The binder covered a patch of the type VI secretion tube protein Hcp from Micrococcales, made up of several strands, the end of a helix and the neighbouring loops. All structures and binding effects described here were predicted by computation, not measured.

Target sequence: MAIQGFLKIPGIPGASVREGHEDEIEFHGIEFGMAAAQAPGGSGVGAARVGRVTLEPIRVVKHYDVSSPALKQVLYRGEHVREAVFAMTRTVDGDTADYLVVTLTDASVIGYDLRSAPEPDLLEESITFTYRAVTFVYDGTHEVELEGRRAR

Starting binder: DDEDEEILRFLRDMMGPEIFPLFRRSFQRLIEQGNAEQARFLLDIYIDQIDDEDEAERYSERADRFVERALRRRQ

Computed backbone of the complex, before any changes:
Amino acid sequence: MAIQGFLKIPGIPGASVREGHEDEIEFHGIEFGMAAAQAPGGSGVGAARVGRVTLEPIRVVKHYDVSSPALKQVLYRGEHVREAVFAMTRTVDGDTADYLVVTLTDASVIGYDLRSAPEPDLLEESITFTYRAVTFVYDGTHEVELEGRRAR
Amino acid sequence: DDEDEEILRFLRDMMGPEIFPLFRRSFQRLIEQGNAEQARFLLDIYIDQIDDEDEAERYSERADRFVERALRRRQ
């Protein structure tokens, strides 16, 4: 499932020259999920508690670029990412527009994997983000925000 | 010790077998760097997902001790 996406993290420039997404981090894959499951008496968090959905980390797939050293530093130092904005785009009749925008609040990078791409001279990496809250906005108007139970 | 294993089991069950190793490596790295604030932040992300308020508070107290013990062991 290949898409053209742009990730904006203040202070971490990418290589994008796309109008509206200049200097953002380009990505071509994104994966996230939410699952609700019957909890057999509250024994496990992978089997979410009754009526509760587990917020799974988000994984992105991109080619190695100018942002990659900084993203590795974020992982290594555990830097707090106050906001990370993932814009998924689609092209219709030559016009490209954002159709899904995912915003992470209070995020951290917890995973980084580097591998050779099928094409020569390309490196592919995947980056895993965990977060306190996430907002999904479809087509600029349909919004849902999901967050963990209140932290005091 | 037994408390540490209990919180690790809780986190493993919450995150699943694919994500838990990533968390564990990140947490340990932050501990080795002496970065208690960020290590605790990682735990809070998951503790905040506990629906029951009393259970969340119990794990929050355990998380404090867990970080403190981990920091002592890093020497």
């Amino acid at each position: 499932m290949a898409i053209q996406g742009f990730l904006k993290i203040p202070g971490i420039p990418g290589a994008s020259v796309r109008e509206g997404h200049e200097d953002e981090i380009e990505f071509h894959g994104i994966e996230f999920g939410m699952a609700a499951a019957q909890a057999p008496g509250g024994s496990g968090v992978g089997a979410a508690r009754v009526g509760r959905v587990t917020l799974e980390p988000i994984r992105v797939v991109k080619h190695y670029d100018v942002s990659s050293p900084a993203l590795k530093q974020v992982l290594y130092r555990g830097e707090h990412v106050r906001e990370a904005v993932f814009a998924m785009t689609r092209t219709v009749d030559g016009d490209t527009a954002d159709y899904l925008v995912v915003t992470l609040t209070d995020a951290s990078v917890i995973g980084y994997d580097l591998r050779s791409a099928p094409e020569p001279d390309l490196l592919e990496e995947s980056i895993t983000f965990t977060y306190r809250a996430v907002t999904f906005v479809y087509d600029g108007t349909h919004e849902v925000e999901l967050e963990g139970r209140r932290a005091r | 010790d037994d408390e540490d294993e209990e919180i690790l089991r809780f986190l493993r069950d919450m995150m699943g077998p694919e994500i838990f190793p990533l968390f564990r490596r990140s947490f340990q790295r932050l501990i080795e760097q002496g970065n208690a604030e960020q290590a605790r932040f990682l735990l809070d992300i998951y503790i905040d997902q506990i629906d029951d308020e009393d259970e969340a508070e119990r794990y929050s107290e355990r998380a404090d001790r867990f970080v403190e013990r981990a920091l002592r062991r890093r020497q």

The 75-residue minibinder faced Hcp mainly with its second and third helices. Each trial was built on and compared with the reference, meaning the best design so far.

### Trial 1: Glu18

The mutant was Glu18 to Arg; predicted target binding was preserved. In a binder loop, the glutamate had only grazed target Arg59, whereas the arginine formed a salt bridge with target Glu56. Exposed charge pairs often gain little in water, which may explain the tie. The substitution was not kept.

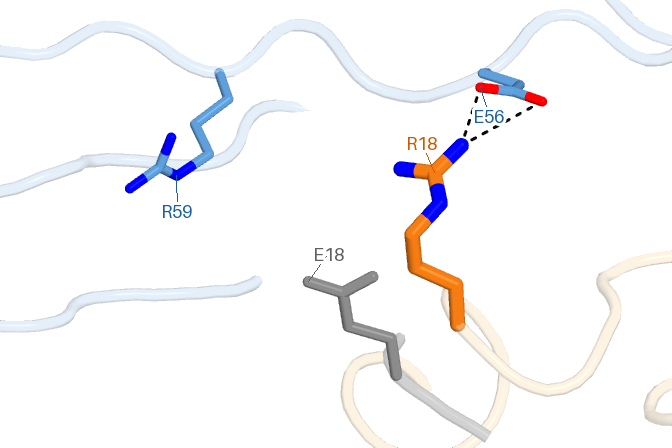
Glu18 to Arg, with the old side chain gray, the new one orange, and target Glu56 and Arg59 blue. Each close-up shows one of several predicted models, with close polar atoms joined by dashes; the description keeps to bonds found in a majority of the models.

### Trial 2: Asp13 and Gln49

The changes were Asp13 to Ile and Gln49 to Thr, and the binder's predicted hold was looser. Asp13 in helix 1 had no lasting contact, while Gln49 in helix 3 had hydrogen-bonded to the backbone of target Leu55. Threonine may be too short for that, but the variant could not be placed reliably, and neither substitution was tested alone.

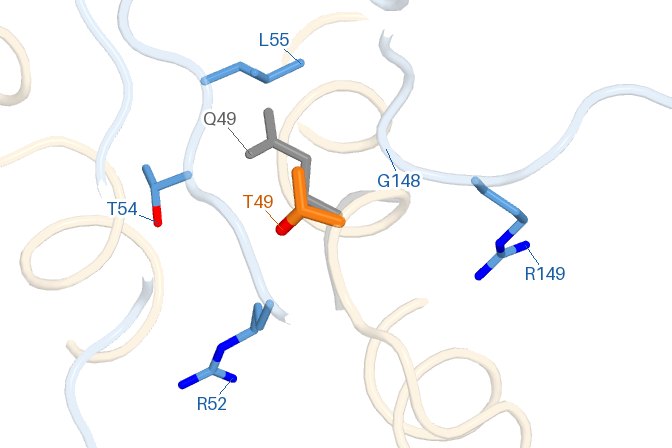
Gln49 to Thr near target Thr54, Leu55 and Gly148.

### Trial 3: Ile19 and Glu55

With Ile19 to Leu and Glu55 to Asp, the computed interaction was essentially unaffected. In helix 2, leucine still lay against target Pro57 and also reached Ile110, while the aspartate in helix 4 hardly met Hcp. Binder Asp48 gained contacts with target Arg150, but binder Ser26 lost its hydrogen bond to target Ile110, perhaps an even trade.

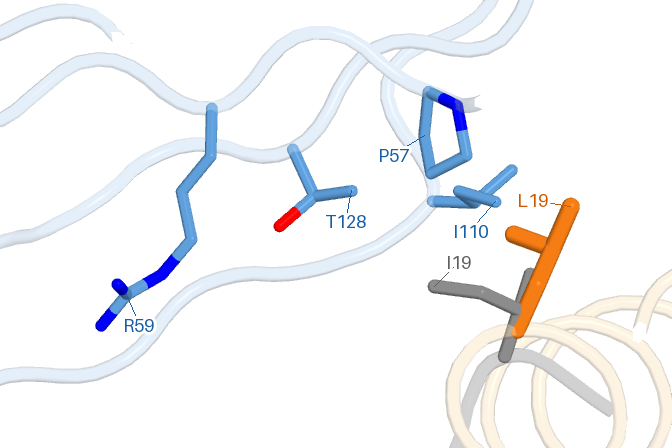
Ile19 to Leu beside target Pro57 and Ile110.

### Trial 4: Met14 and Gln49

The mutant combined Met14 to Leu with Gln49 to Arg; predicted binding was enhanced, and it became the reference. The leucine, in helix 1, settled against target Val50. The arginine kept the bond to target Leu55, added one to the backbone of Tyr131, touched Gly148 and paired its own backbone with Gly51.

Arginine's length and multiple donors plausibly suited this cluster of backbone groups, although the trial did not separate the two substitutions. Binder Asp48 lost its salt bridge to target Arg132.

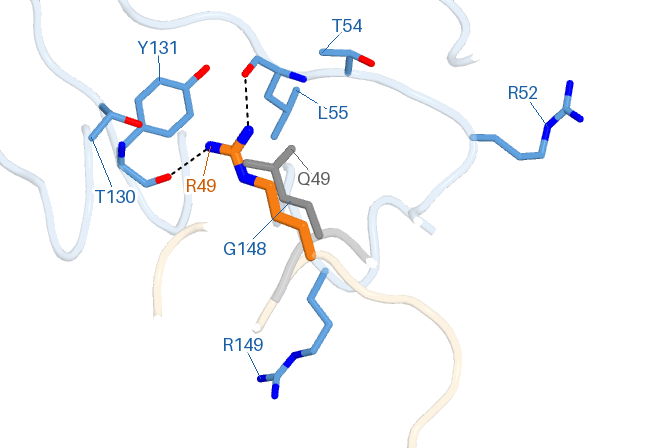
Gln49 to Arg among target Leu55, Tyr131 and Gly148.

### Trial 5: Arg29 and Gln38

Changing Arg29 to Tyr and Gln38 to Arg made the predicted hold far looser. Arg29 in helix 2 had bonded to the backbone of target Leu75 and Tyr76, and Gln38 in helix 3 had rested on target Gly78. The variant had no trustworthy placement, so lost bonds and crowding were only possible explanations.

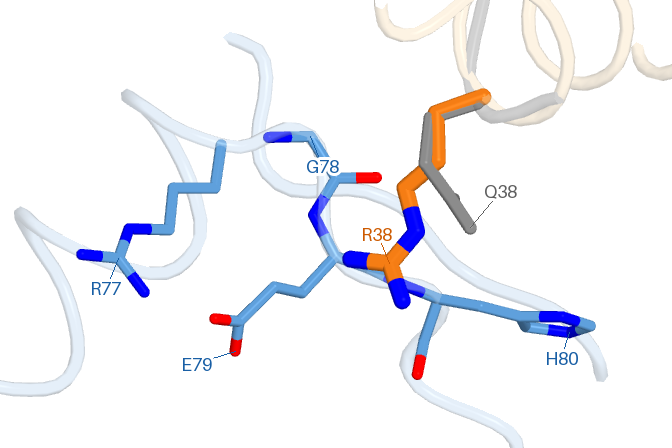
Gln38 to Arg, overlaid on the earlier design's pose, near target Gly78, Glu79 and His80.

### Trial 6: Gln38

Under Gln38 to His, the modelled interaction was strongly favoured, and this became the reference. Where glutamine had merely leaned on target Gly78, histidine hydrogen-bonded to that residue's backbone and to Ser108, and lay along Gly78, Glu79 and His80. Its compact, polar ring apparently suited the gap between the target's loop and strand.

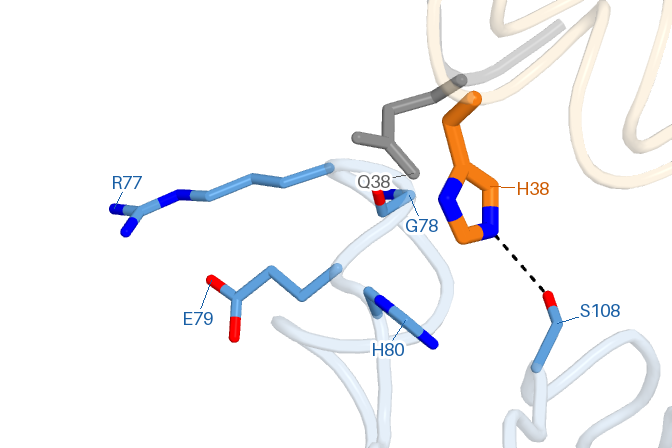
Gln38 to His with target Gly78, Glu79, His80 and Ser108.

### Trial 7: Gln33

The mutant was Gln33 to Leu; predicted binding was greatly diminished. This helix 2 glutamine had hydrogen-bonded to the backbone of target Tyr76, which a leucine side chain cannot do. Leucine sat against target Arg77 instead, and binder Arg29 and Asn35 lost their bonds to target Leu75 and Arg77, respectively. Extra packing elsewhere seemingly could not replace that polar network.

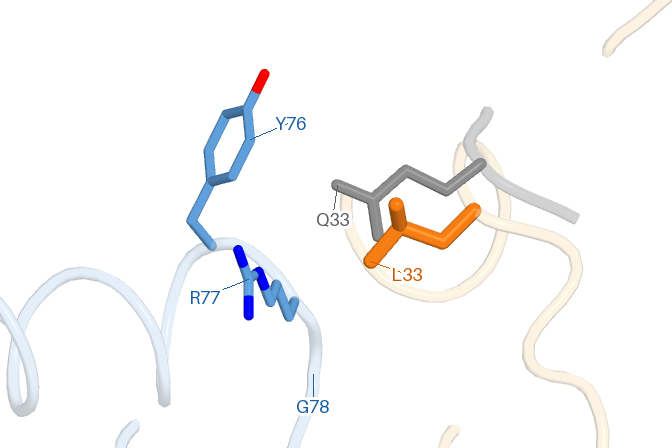
Gln33 to Leu beside target Tyr76, Arg77 and Gly78.

### Trial 8: His38, Asp48 and Asp51

The changes were His38 to Ser, Asp48 to Glu and Asp51 to Gln, and the computed hold was looser. Serine held on to target Gly78 but gave up Glu79, His80 and Ser108. Binder Glu48 made a backbone bond with target Arg150 in place of a salt bridge, and Gln51, in a binder loop, engaged target Arg49 through Gly51. Losing the histidine ring was a likely cause, though not an isolated one.

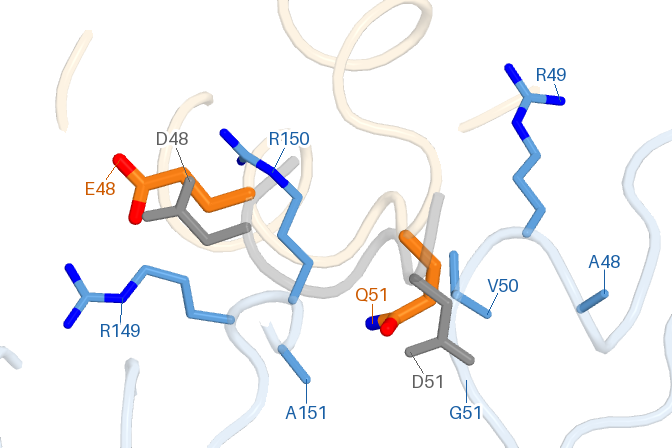
Asp51 to Gln and Asp48 to Glu near target Arg49, Arg149 and Arg150.

### Trial 9: Asp13, Glu53 and Tyr59

With Asp13 to Val, Glu53 to Tyr and Tyr59 to Trp, the predicted interaction was about the same. Binder positions 13 and 59 stayed out of steady contact. The new tyrosine in helix 4 rested against target Arg150, and binder Asp48 regained its bridge to target Arg132, without net benefit.

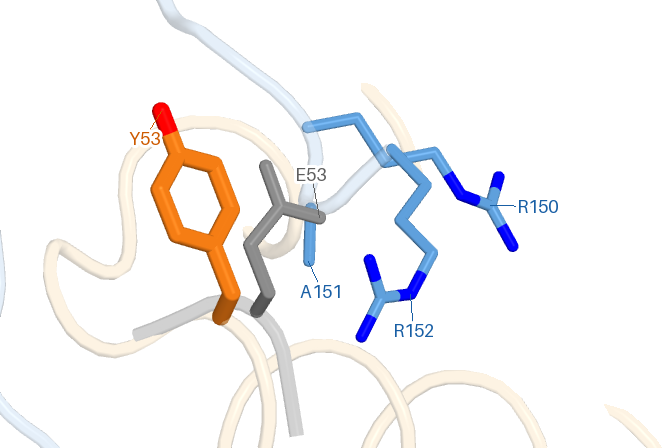
Glu53 to Tyr near target Arg150, Ala151 and Arg152.

### Trial 10: Leu14

The mutant returned Leu14 to Met; modelled binding was preserved. Both side chains only brushed target Thr54 in this comparison. That suggested binder Arg49 had supplied most of the gain in trial 4. The reference kept its leucine.

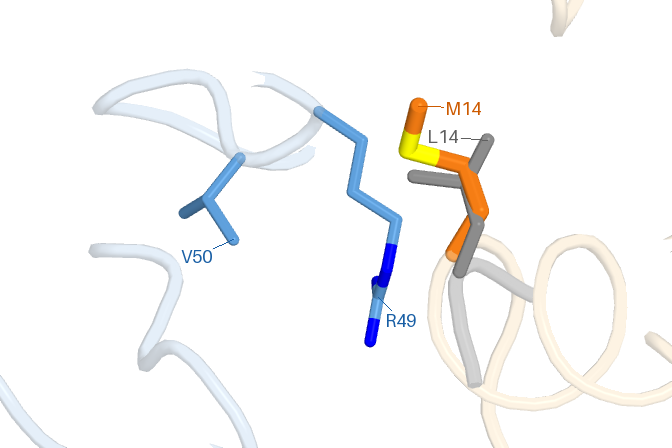
Leu14 to Met near target Arg49 and Val50.

### Trial 11: Leu14 and Gln33

Changing Leu14 to Val and Gln33 to Leu left the predicted hold much looser. Binder position 14 remained marginal, while the same bonds to the backbone of target Leu75, Tyr76 and Arg77 vanished as in trial 7. The leucine at binder position 33 was probably enough to explain the result.

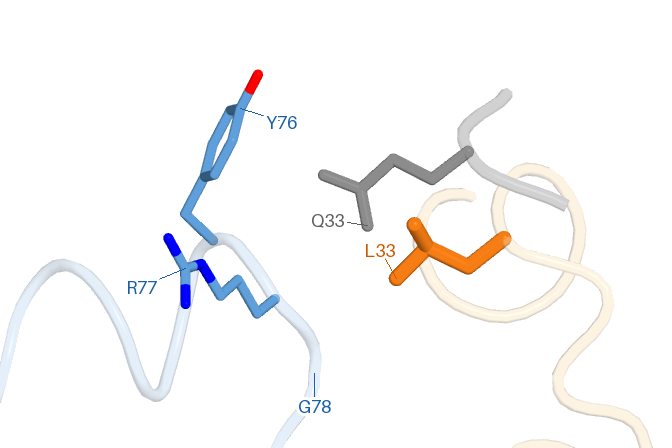
Gln33 to Leu with target Tyr76, Arg77 and Gly78.

### Trial 12: Arg29, His38 and Phe41

Under Arg29 to Gln, His38 to Asn and Phe41 to Lys, the computed interaction was strongly disfavoured. Phe41 in helix 3 had covered target His80 and Asp106 through Ser108, and the other two residues had supplied hydrogen bonds nearby. No dependable bound structure emerged, and the loss could not be divided among the three.

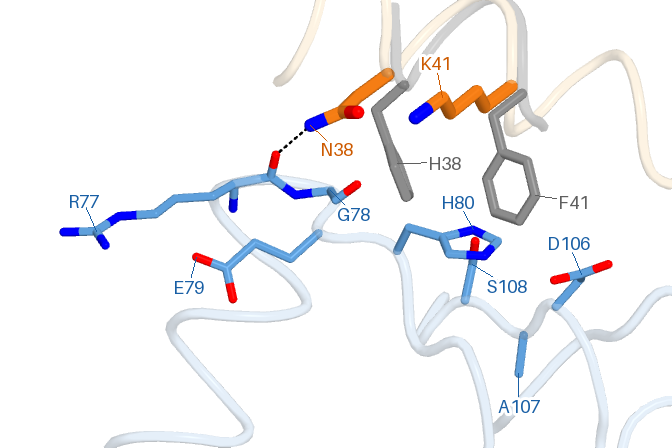
His38 to Asn and Phe41 to Lys near target Gly78, His80, Asp106 and Ser108.

### Trial 13: Leu30 and Ser60

The mutant carried Leu30 to Gln and Ser60 to Arg; predicted binding was diminished. In helix 2, glutamine turned a faint contact into bonds with the backbone of target Tyr76 and Gly78, but binder Arg29 lost its own to target Leu75 and Tyr76. The neighbouring donors may have competed. Binder Arg60 in helix 4 made no stable contact, though its added charge could also have mattered.

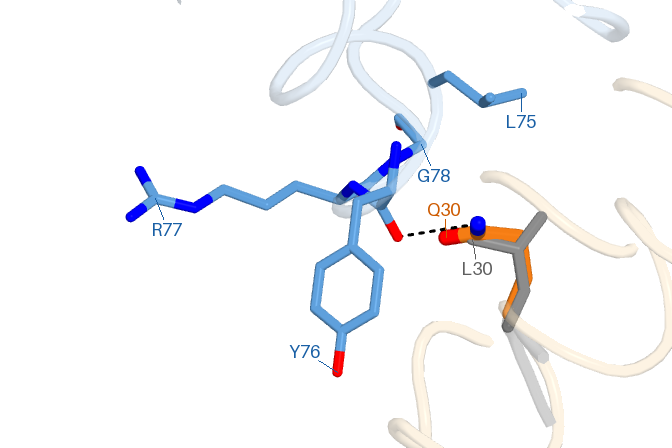
Leu30 to Gln beside target Leu75 through Gly78.

### Trial 14: Asp64 and Arg73

The changes were Asp64 to Gly and Arg73 to Glu, and the expected hold was neither tighter nor looser. Neither helix 4 position engaged Hcp before or after, which fitted the result.

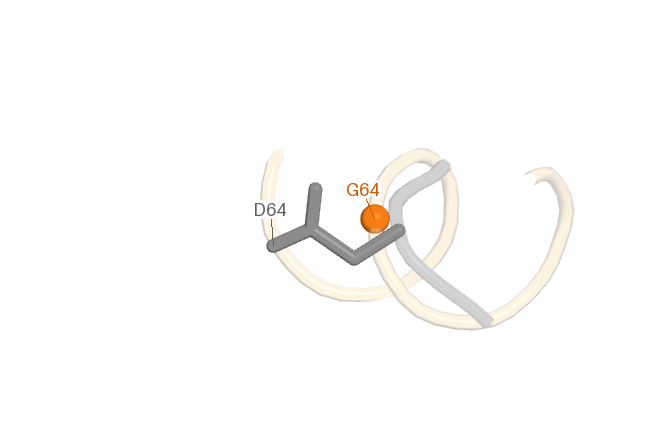
Asp64 to Gly, with no target residue close enough to draw.

### Trial 15: Ile45

With Ile45 to Met, the modelled interaction was heavily disfavoured. This helix 3 isoleucine had sat on target Thr130 and Tyr131. Methionine touched both and added Ala107 and Ser108, so the contacts did not explain the drop. Possibly the branched, less flexible side chain fitted the strands better.

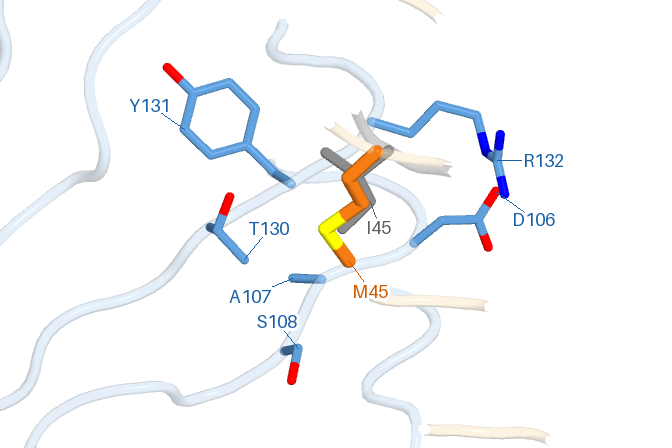
Ile45 to Met among target Ala107, Ser108, Thr130 and Tyr131.

### Trial 16: Ile50

The mutant was Ile50 to Asp; computed binding was diminished. This loop position only skimmed Hcp in either form, yet binder Arg29 lost its bond to target Tyr76, and binder Ile45 its contact with target Thr130. Replacing a hydrophobic residue with a charged one may have shifted how the binder sat.

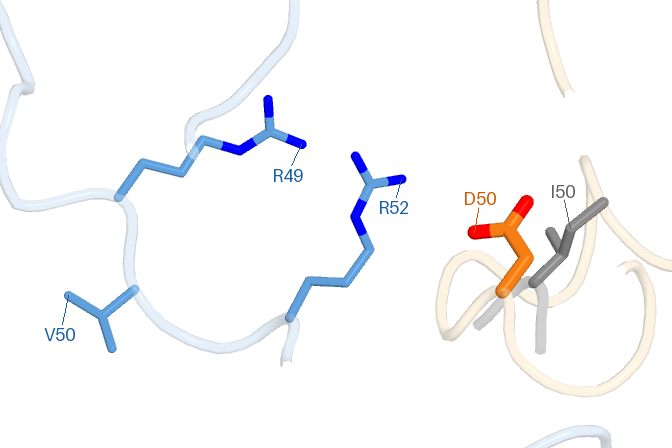
Ile50 to Asp near target Arg49, Val50 and Arg52.

### Trial 17: Glu57

Changing Glu57 to Gln left the predicted hold much as it was. This helix 4 position gave up only a glancing contact with target Arg150, so its charge appeared dispensable.

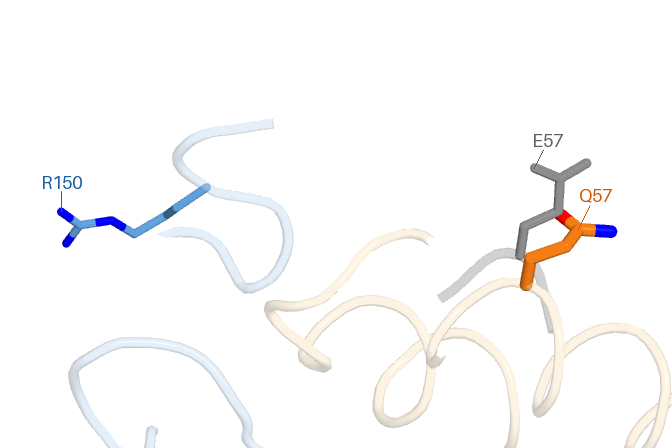
Glu57 to Gln near target Arg150.

### Trial 18: Phe10, Ser26 and Arg62

Under Phe10 to Val, Ser26 to Asn and Arg62 to Ile, the predicted interaction was favoured, and all three were kept. In helix 2, serine had scarcely reached target Ile110 in the reference, whereas the longer asparagine lay against it and bonded to its backbone. Binder position 10 lost its contact with target Val50, and position 62 stayed off the interface. Asparagine was the most plausible contributor, but it was never tested alone.

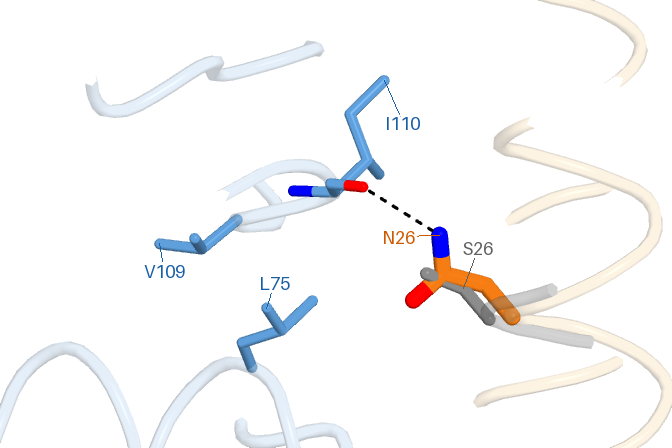
Ser26 to Asn beside target Leu75, Val109 and Ile110.

### The resulting design

The best design came from trial 18 and was predicted to bind far better than the start, with a confidently modelled interface. It carried Phe10 to Val, Met14 to Leu, Ser26 to Asn, Gln38 to His, Gln49 to Arg and Arg62 to Ile.

Final binder: DDEDEEILRVLRDLMGPEIFPLFRRNFQRLIEQGNAEHARFLLDIYIDRIDDEDEAERYSEIADRFVERALRRRQ

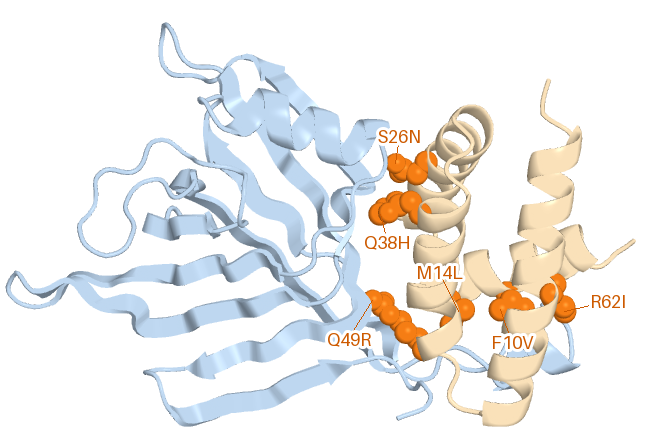
The final complex, with the target pale blue, the binder pale orange and side chains that differ from the start as orange spheres.

### What Hcp wanted from a binder

The predictions favoured polar side chains that reached exposed target backbone. The clearest cases were histidine at binder position 38, spanning target Gly78 and Ser108, and glutamine at 33, bonding to target Tyr76. Arginine at 49, reaching target Leu55 and Tyr131, was also well supported. Evidence for binder Arg29 and Asn26 was less direct.

On the target's strands, the models preferred isoleucine to methionine at binder position 45, beside an aromatic Phe41 whose own contribution was not isolated. They argued against replacing the glutamine at 33 with a hydrophobic residue, charging position 50 and, more tentatively, adding a rival donor beside binder Arg29. Extra peripheral salt bridges brought no clear predicted gain.